# Antibody variants against a Clostridium perfringens helix-turn-helix protein

A methionine on a helix, with acidic and hydrophobic neighbours, marks the site that this antibody Fv covers. The target is a helix-turn-helix domain-containing protein from *Clostridium perfringens*. All structures and binding effects here are computed, and none is measured.

Target sequence: MRYESEEFKMEQDIVAELRRLRKINKIRMDELASYIGITKSAISQFESYKINLKEEHLQKYREYVTNNKNI

Starting antibody: VH: QVQLVQSGAEVKKPGASVKVSCKAFGYTSDFYVTHWVRQAPGQGLEWVGWITNVLGLTRYAQKFQGRVTMTRDTSISTAYMELSRLRSDDTAVYYCARLALFGREELISWGQGTMVTVSS VL: DIQMTQSPSSVSASVGDRVTIACQASQYVNIFVNWYQQRPGKAPQLLIYKASTLASGVPSRFSGSGSGTDFTLTINSLQPEDFATYYCQQDIGNPWTFGGGTKLEIK

Structure prediction before any mutation:
């Protein structure tokens, strides 16, 4: 990963924390995908650092995983 | 069209602390980083550190570790940099700069700068 | 730390001239070099990122090139508003470091 900028490393750290919040709050990818209006595959690729979500979808991701908790 | 407005100039004695604020105006993403960069009179630019708006992640340049603390208040779109145990070579203009994350297009906005003068 | 060495430290040129500013990194930095313009009494402004990509709103007379350790900023057909100080900066390593600056003055 020696070719990655500091900005990209910041982005990865944010994604890792969002993924952690989704998992700890027991939010399924399909439920999150339905809320955002994107595919489950897009969430999987985002959480694996393969794609970025556009800003409106990223805001919905963050809002949902920080405000919701399943038991 | 984000505008960054920084707090006013400060005059401090050696050993004191200073806290500089950087407030954003205009539409903005929640996914941004605020950098702090300083410039001593007649000198070049020196990076101090950054803080992310979402999650409050920080990183500081090693020379400032233990003396700098960066915070933010998301409810008022404001980032802060506090530098403690000031000495005369901390005299500089301190700039904040905001950078959008995840968007891939670079839209950077700079504050007007805050002069911090450390003198006895 | 990765040292960034700019040259020249100052240059005197006329409106319409072409100017090239060099920046050398002490270690390999890939393409992760940015260029800033700072007018007297003003905050720095981003011109170029990732060595060669123009920031939004930057005139096409500015260009950047390089990879690895050697980078250049070129200004074609200088305009009166281009007389400023220019800084290169690497953002691959910690800490981020800036070159010493190149002051571009009117001849």
């Amino acid at each position: 990963m020696r070719y990655e900028s500091e900005e990209f490393k910041m982005e990865q750290d944010i994604v890792a924390e969002l993924r952690r919040l989704r998992k700890i709050n027991k939010i399924r990818m399909d439920e999150l995908a339905s809320y955002i209006g994107i595919t489950k595959s897009a969430i999987s690729q985002f959480e694996s650092y393969k794609i970025n979500l556009k800003e409106e979808h990223l805001q919905k991701y963050r809002e949902y995983v920080t405000n919701n908790k399943n038991i | 069209q984000v505008q960054l407005v920084q707090s006013g100039a400060e005059v401090k004695k050696p050993g004191a602390s200073v806290k500089v604020s950087c407030k954003a105006f205009g539409y903005t993403s929640d996914f941004y980083v605020t950098h702090w960069v300083r410039q001593a009179p007649g000198q070049g630019l020196e990076w101090v550190g950054w803080i992310t708006n979402v999650l409050g992640l920080t990183r500081y340049a090693q020379k400032f570790q233990g003396r700098v603390t960066m915070t933010r208040d998301t409810s008022i779109s404001t980032a802060y940099m506090e530098l403690s145990r000031l000495r005369s070579d901390d005299t500089a203009v301190y700039y904040c700069a905001r950078l959008a994350l995840f968007g891939r297009e670079e839209l950077i906005s700079w504050g007007q700068g805050t002069m911090v003068t450390v003198s006895s | 730390d990765i040292q960034m060495t700019q040259s020249p430290s100052s240059v005197s040129a006329s409106v319409g001239d072409r100017v090239t500013i060099a920046c050398q990194a002490s270690q390999y930095v890939n393409i992760f070099v940015n260029w800033y313009q700072q007018r007297p009494g003003k905050a720095p402004q981003l011109l170029i990122y990732k060595a060669s990509t123009l920031a939004s709103g930057v005139p096409s007379r500015f260009s950047g090139s390089g990879s690895g350790t050697d980078f250049t900023l070129t200004i074609n057909s200088l305009q009166p508003e281009d007389f400023a100080t220019y800084y290169c900066q690497q953002d691959i390593g910690n800490p981020w470091t800036f070159g010493g600056g190149t002051k571009l003055e009117i001849k």

The prefixes H: and L: mark the antibody's heavy and light chains, and unprefixed residues belong to the target. Numbering runs sequentially along each chain. Each candidate is compared with the parent sequence, the best design up to that point.

## H:Arg59Asn

With H:Arg59Asn, the antibody is predicted to bind far more loosely. The CDR-H2 arginine forms a salt bridge with Glu6, whereas the variant cannot be placed reliably on the target. Asparagine is shorter and neutral, so losing the charge pair is a likely cause. Arginine stays.

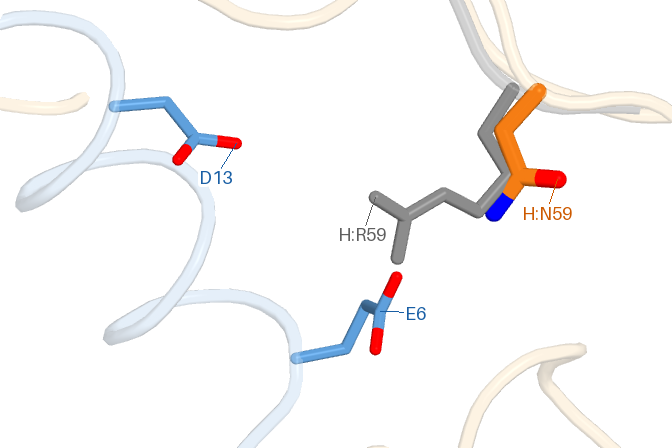
H:Arg59Asn, overlaid on the parent pose near Glu6 and Asp13, with the old side chain gray, the new one orange and target residues blue. In every panel, a dashed line is a polar contact in that particular model; the text follows the consensus of the predictions, so the two can differ.

## H:Leu55Ile

The H:Leu55Ile candidate appears in the modelling to bind much less strongly than the parent sequence. The CDR-H2 leucine rests against Ile14 and Glu17, and no dependable pose emerges with isoleucine. Both are hydrophobic, so the trouble may be shape, since isoleucine branches closer to the backbone. The mutation is dropped.

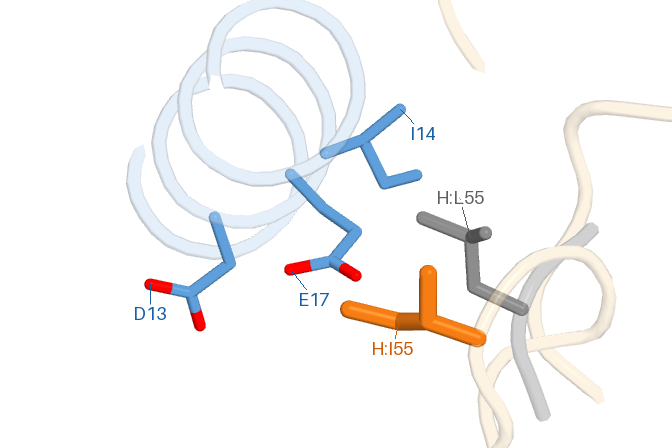
H:Leu55Ile beside target Asp13, Ile14 and Glu17.

## L:Asn94Ala

For L:Asn94Ala, predicted affinity is higher than the parent's. The CDR-L3 asparagine has no persistent target contact, while alanine makes a backbone hydrogen bond with Glu6. L:Ile92 also gains a backbone-to-backbone bond with Glu6, although L:Phe32 loses its packing against Glu4. A smaller side chain may let the loop settle closer. This candidate becomes the parent sequence.

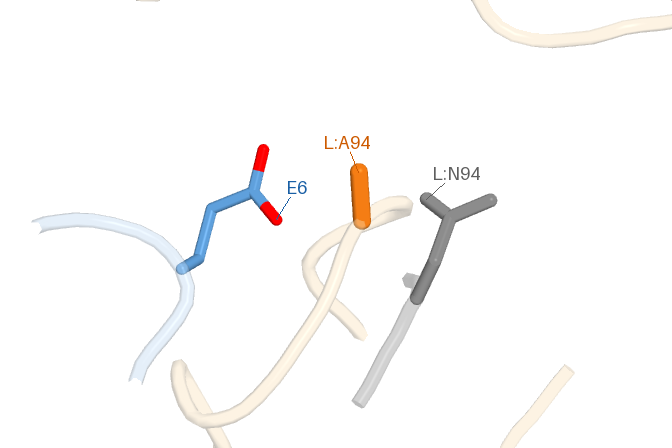
L:Asn94Ala next to target Glu6.

## H:Phe102Leu

Following H:Phe102Leu, computed binding is sharply reduced. This CDR-H3 phenylalanine packs against Glu11, Ile14, Val15 and Leu58 and makes a backbone hydrogen bond with Glu11. The leucine variant's placement is uncertain. Its smaller side chain probably cannot span this largely hydrophobic patch, and the ring is retained.

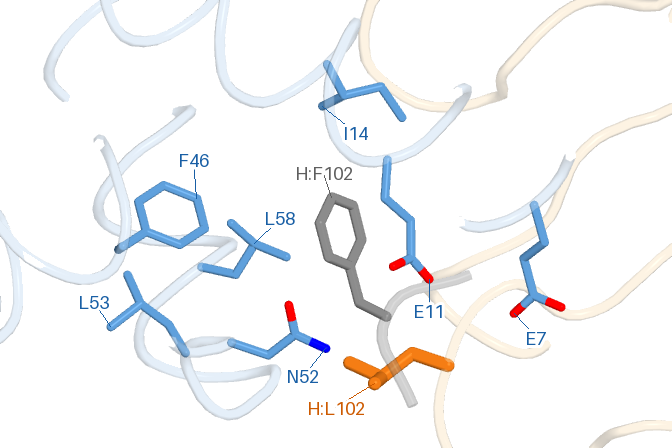
H:Phe102Leu, overlaid on the parent pose among target residues including Glu11, Ile14, Asn52 and Leu58.

## H:Val33Thr

The mutation H:Val33Thr brings a steep decline in predicted binding. The CDR-H1 valine lies against Met10, the site's methionine, and the variant yields no trustworthy complex. Threonine has nearly the same shape but swaps a methyl for a hydroxyl, which suggests that this contact needs to be nonpolar. Valine remains.

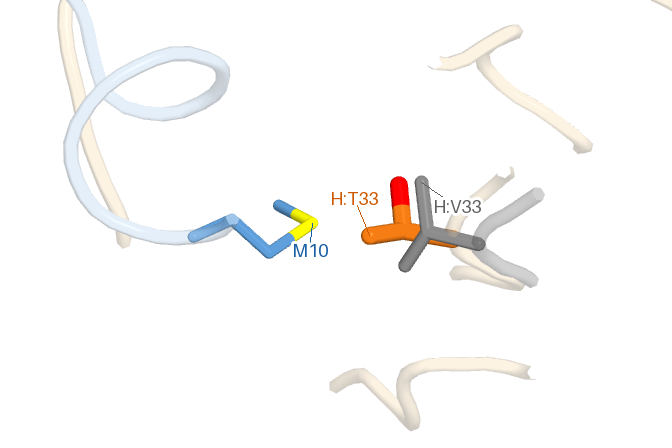
H:Val33Thr, superimposed on the parent pose beside target Met10.

## H:Ser29Arg

With H:Ser29Arg, the antibody is expected to hold the target far more loosely. The CDR-H1 serine hydrogen-bonds to Glu55. Arginine could in principle pair with that acid, but the variant has no reliable pose. The long side chain may not fit where a short donor does, and serine is kept.

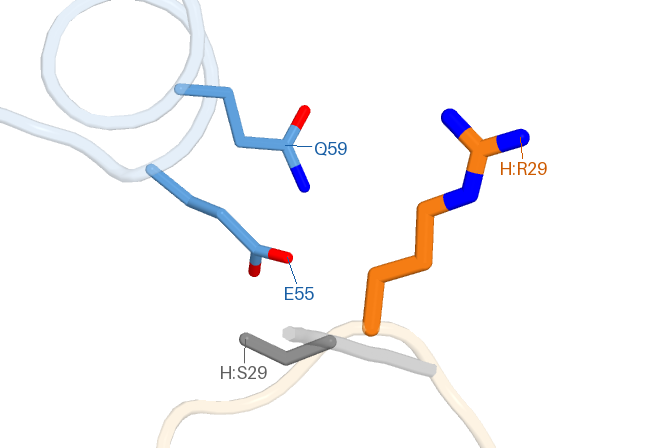
H:Ser29Arg, overlaid on the parent pose near target Glu55 and Gln59.

## L:Gly93Ser

The L:Gly93Ser candidate appears, by prediction, to bind more strongly than the parent sequence. Glycine and serine both only graze Glu6 and Lys9, so the contacts do not explain the gain. Serine might restrain CDR-L3, since it allows fewer backbone conformations. The mutation is carried forward.

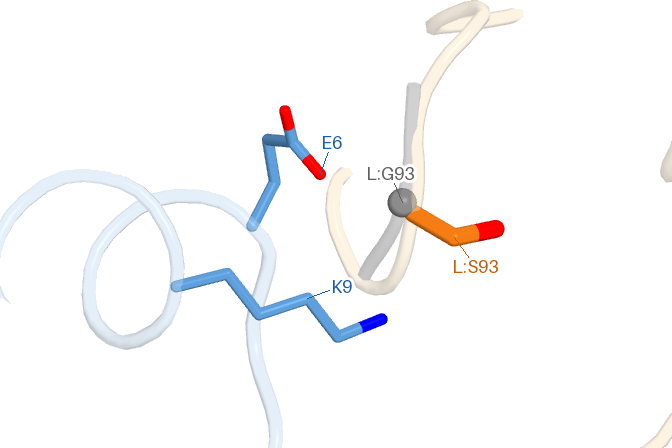
L:Gly93Ser with target Glu6 and Lys9.

## H:Phe31Met

For H:Phe31Met, modelled affinity is far lower than the parent's. The CDR-H1 ring lies against Glu55, Leu58 and Gln59. Methionine keeps Leu58 and reaches Arg62 but gives up the others, and H:Leu55 loses contact with Ile14. A flexible chain seems a poor substitute for a broad, rigid ring here. Phenylalanine stays.

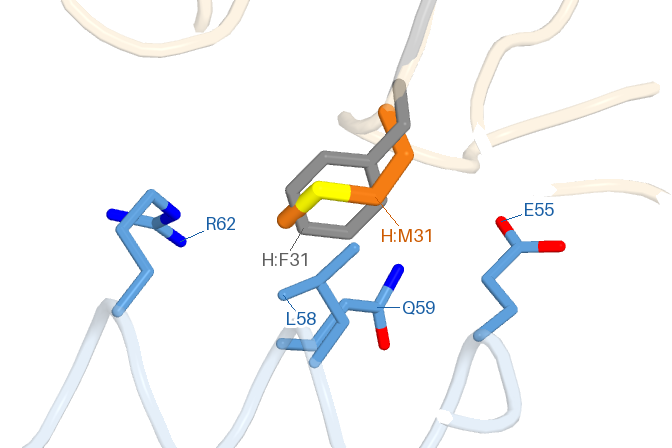
H:Phe31Met among target Glu55, Leu58, Gln59 and Arg62.

## H:Phe31Leu, H:Phe102Met and L:Asn30Arg

Following H:Phe31Leu, H:Phe102Met and L:Asn30Arg together, predicted binding is greatly reduced. In the parent sequence, H:Phe31 covers Glu55, Leu58 and Gln59, H:Phe102 fills the patch around Ile14, Val15 and Leu58, and L:Asn30 in CDR-L1 touches Tyr3. The candidate cannot be positioned with confidence. Removing both rings is a plausible cause, given the earlier single mutations, but none of these substitutions is tested alone. All are discarded.

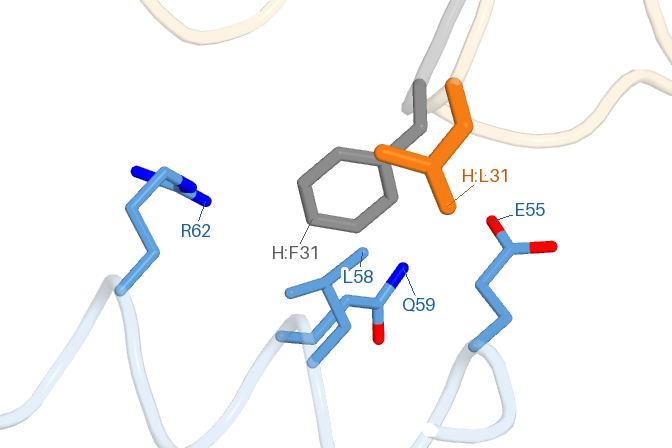
H:Phe31Leu, superimposed on the parent pose near target Glu55, Leu58, Gln59 and Arg62.

## H:Leu55Phe

The mutation H:Leu55Phe brings an improvement in computed binding. Phenylalanine keeps leucine's current contacts with Ile14, Glu17 and Leu18 and extends to Leu21. H:Phe31 also gains packing against Ile14 and Arg62. Taken with the isoleucine result, this suggests that shape and reach along the helix matter more than hydrophobicity alone. The mutation joins the parent sequence.

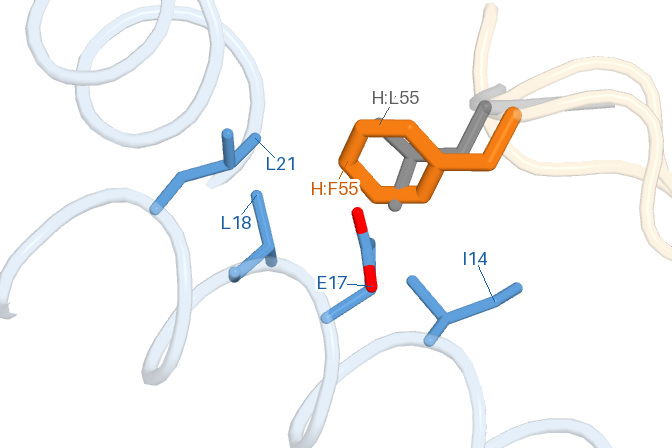
H:Leu55Phe alongside target Ile14, Glu17, Leu18 and Leu21.

## L:Ala94Asp

With L:Ala94Asp, the antibody is predicted to bind more loosely. Alanine's backbone hydrogen bond with Glu6 gives way to an aspartate pressed against that same acid. L:Trp96 gains a hydrogen bond to Glu6, but H:Arg59 loses its salt bridge there. Added bulk and charge repulsion probably both contribute, and alanine is retained.

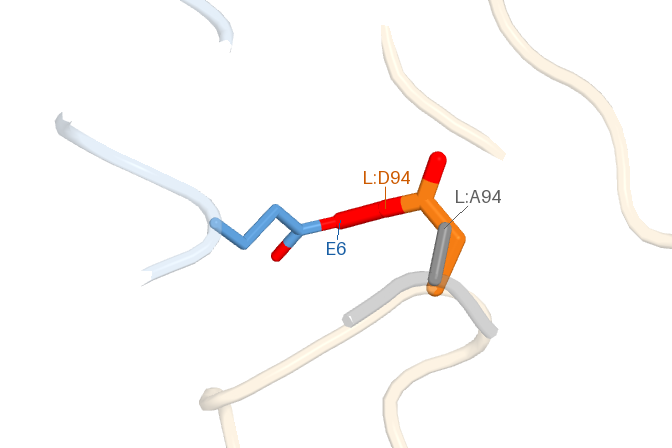
L:Ala94Asp beside target Glu6.

## H:Gly103Leu

The H:Gly103Leu candidate appears in the modelling to bind about as strongly as the parent sequence. The CDR-H3 glycine only skims Glu11 and Asn52, and leucine brushes these and Glu7 just as lightly. The added side chain seems to find little to pack against. Glycine stays.

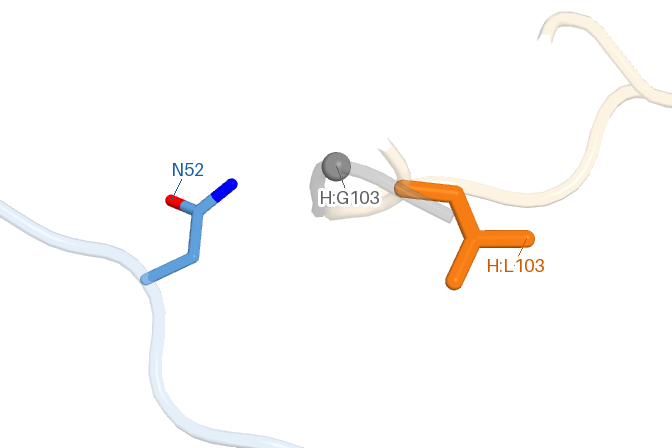
H:Gly103Leu near target Asn52.

## H:Leu57Phe, H:Glu106Lys and L:Trp96Leu

For the combination of H:Leu57Phe, H:Glu106Lys and L:Trp96Leu, predicted affinity is higher. In CDR-H2, H:Phe57 keeps leucine's contacts with Asp13 and Ile14 and adds Glu17, while H:Val54 gains packing against Ile14. In CDR-H3, H:Lys106 replaces a like-charge encounter with Glu7 by a salt bridge. In CDR-L3, L:Leu96 rests against Glu6, where the parent's tryptophan has no lasting target contact.

The charge reversal has the clearest chemical rationale, but the gain cannot be assigned to any one mutation. All three are carried forward.

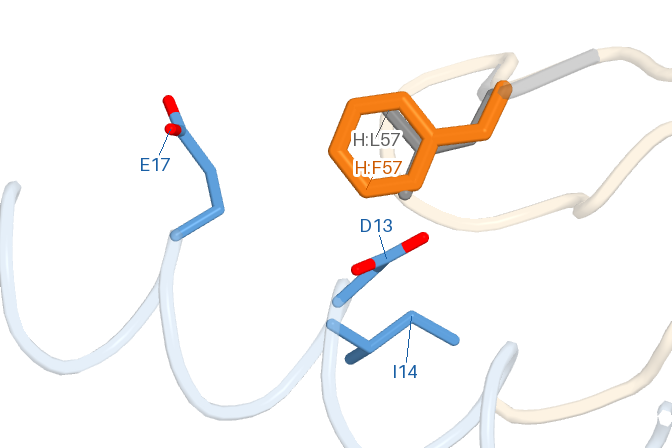
H:Leu57Phe with target Asp13, Ile14 and Glu17.

## L:Leu96Ile

Following L:Leu96Ile, computed binding is essentially unaltered. Leucine packs against Glu6, while isoleucine makes only glancing contact with it. That packing therefore seems to contribute little. The parent sequence keeps leucine.

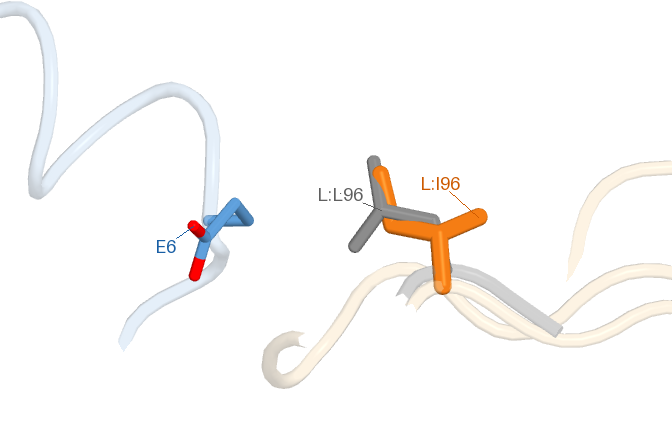
L:Leu96Ile next to target Glu6.

## L:Ala94Lys

The mutation L:Ala94Lys brings a large decline in predicted binding. Alanine touches Glu6 only lightly in this parent, and the lysine variant has no convincing pose. A positive charge might seem suited to the nearby acid, yet asparagine, aspartate and lysine all fare worse than alanine. Limited room is the simplest inference, and alanine stays.

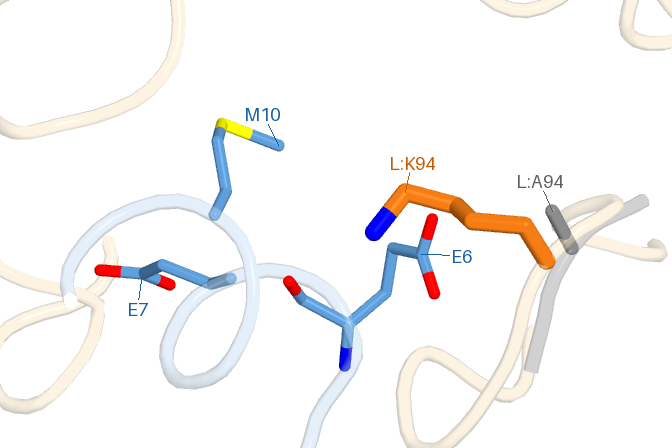
L:Ala94Lys, overlaid on the parent pose near target Glu6, Glu7 and Met10.

## The final design

The best design combines H:Leu55Phe, H:Leu57Phe, H:Glu106Lys, L:Gly93Ser, L:Asn94Ala and L:Trp96Leu. It is predicted to bind far better than the starting antibody, and its interface is modelled with confidence.

Final antibody: VH: QVQLVQSGAEVKKPGASVKVSCKAFGYTSDFYVTHWVRQAPGQGLEWVGWITNVFGFTRYAQKFQGRVTMTRDTSISTAYMELSRLRSDDTAVYYCARLALFGREKLISWGQGTMVTVSS VL: DIQMTQSPSSVSASVGDRVTIACQASQYVNIFVNWYQQRPGKAPQLLIYKASTLASGVPSRFSGSGSGTDFTLTINSLQPEDFATYYCQQDISAPLTFGGGTKLEIK

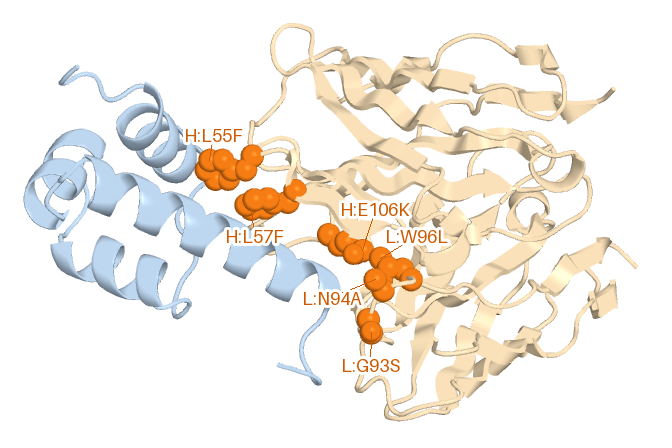
The final complex, with the target pale blue, the antibody pale orange and side chains that differ from the start as orange spheres.

## What this target wants from a binder

The predictions favor aromatic rings over the hydrophobic surface formed by Ile14, Val15, Leu18, Leu21 and Leu58. H:Phe31, H:Phe55 and H:Phe102 carry this part of the interface, and each outperforms the nonaromatic residues compared with it. H:Phe57 fits the pattern, though it is tested only in combination. Against Met10, which H:Trp50 and H:Thr52 also contact, nonpolar H:Val33 is preferred to threonine.

Around this core, the predictions favor complementary polar groups: H:Arg59 for Glu6 and a short donor, H:Ser29, for Glu55. The final model also pairs H:Lys106 with Glu7 and H:Asp30 with Arg62, although neither pair is tested alone. CDR-L3 meets Glu6 and Lys9 through backbone hydrogen bonds and does best with the small residues L:Ser93 and L:Ala94. H:Gly103 tolerates leucine, and L:Leu96 tolerates isoleucine.

The changes to avoid, by these predictions, are removing the core rings, adding polarity against Met10 and placing an acid beside Glu6. Long basic side chains in place of H:Ser29 or L:Ala94 are also disfavored, even with a target acid close by.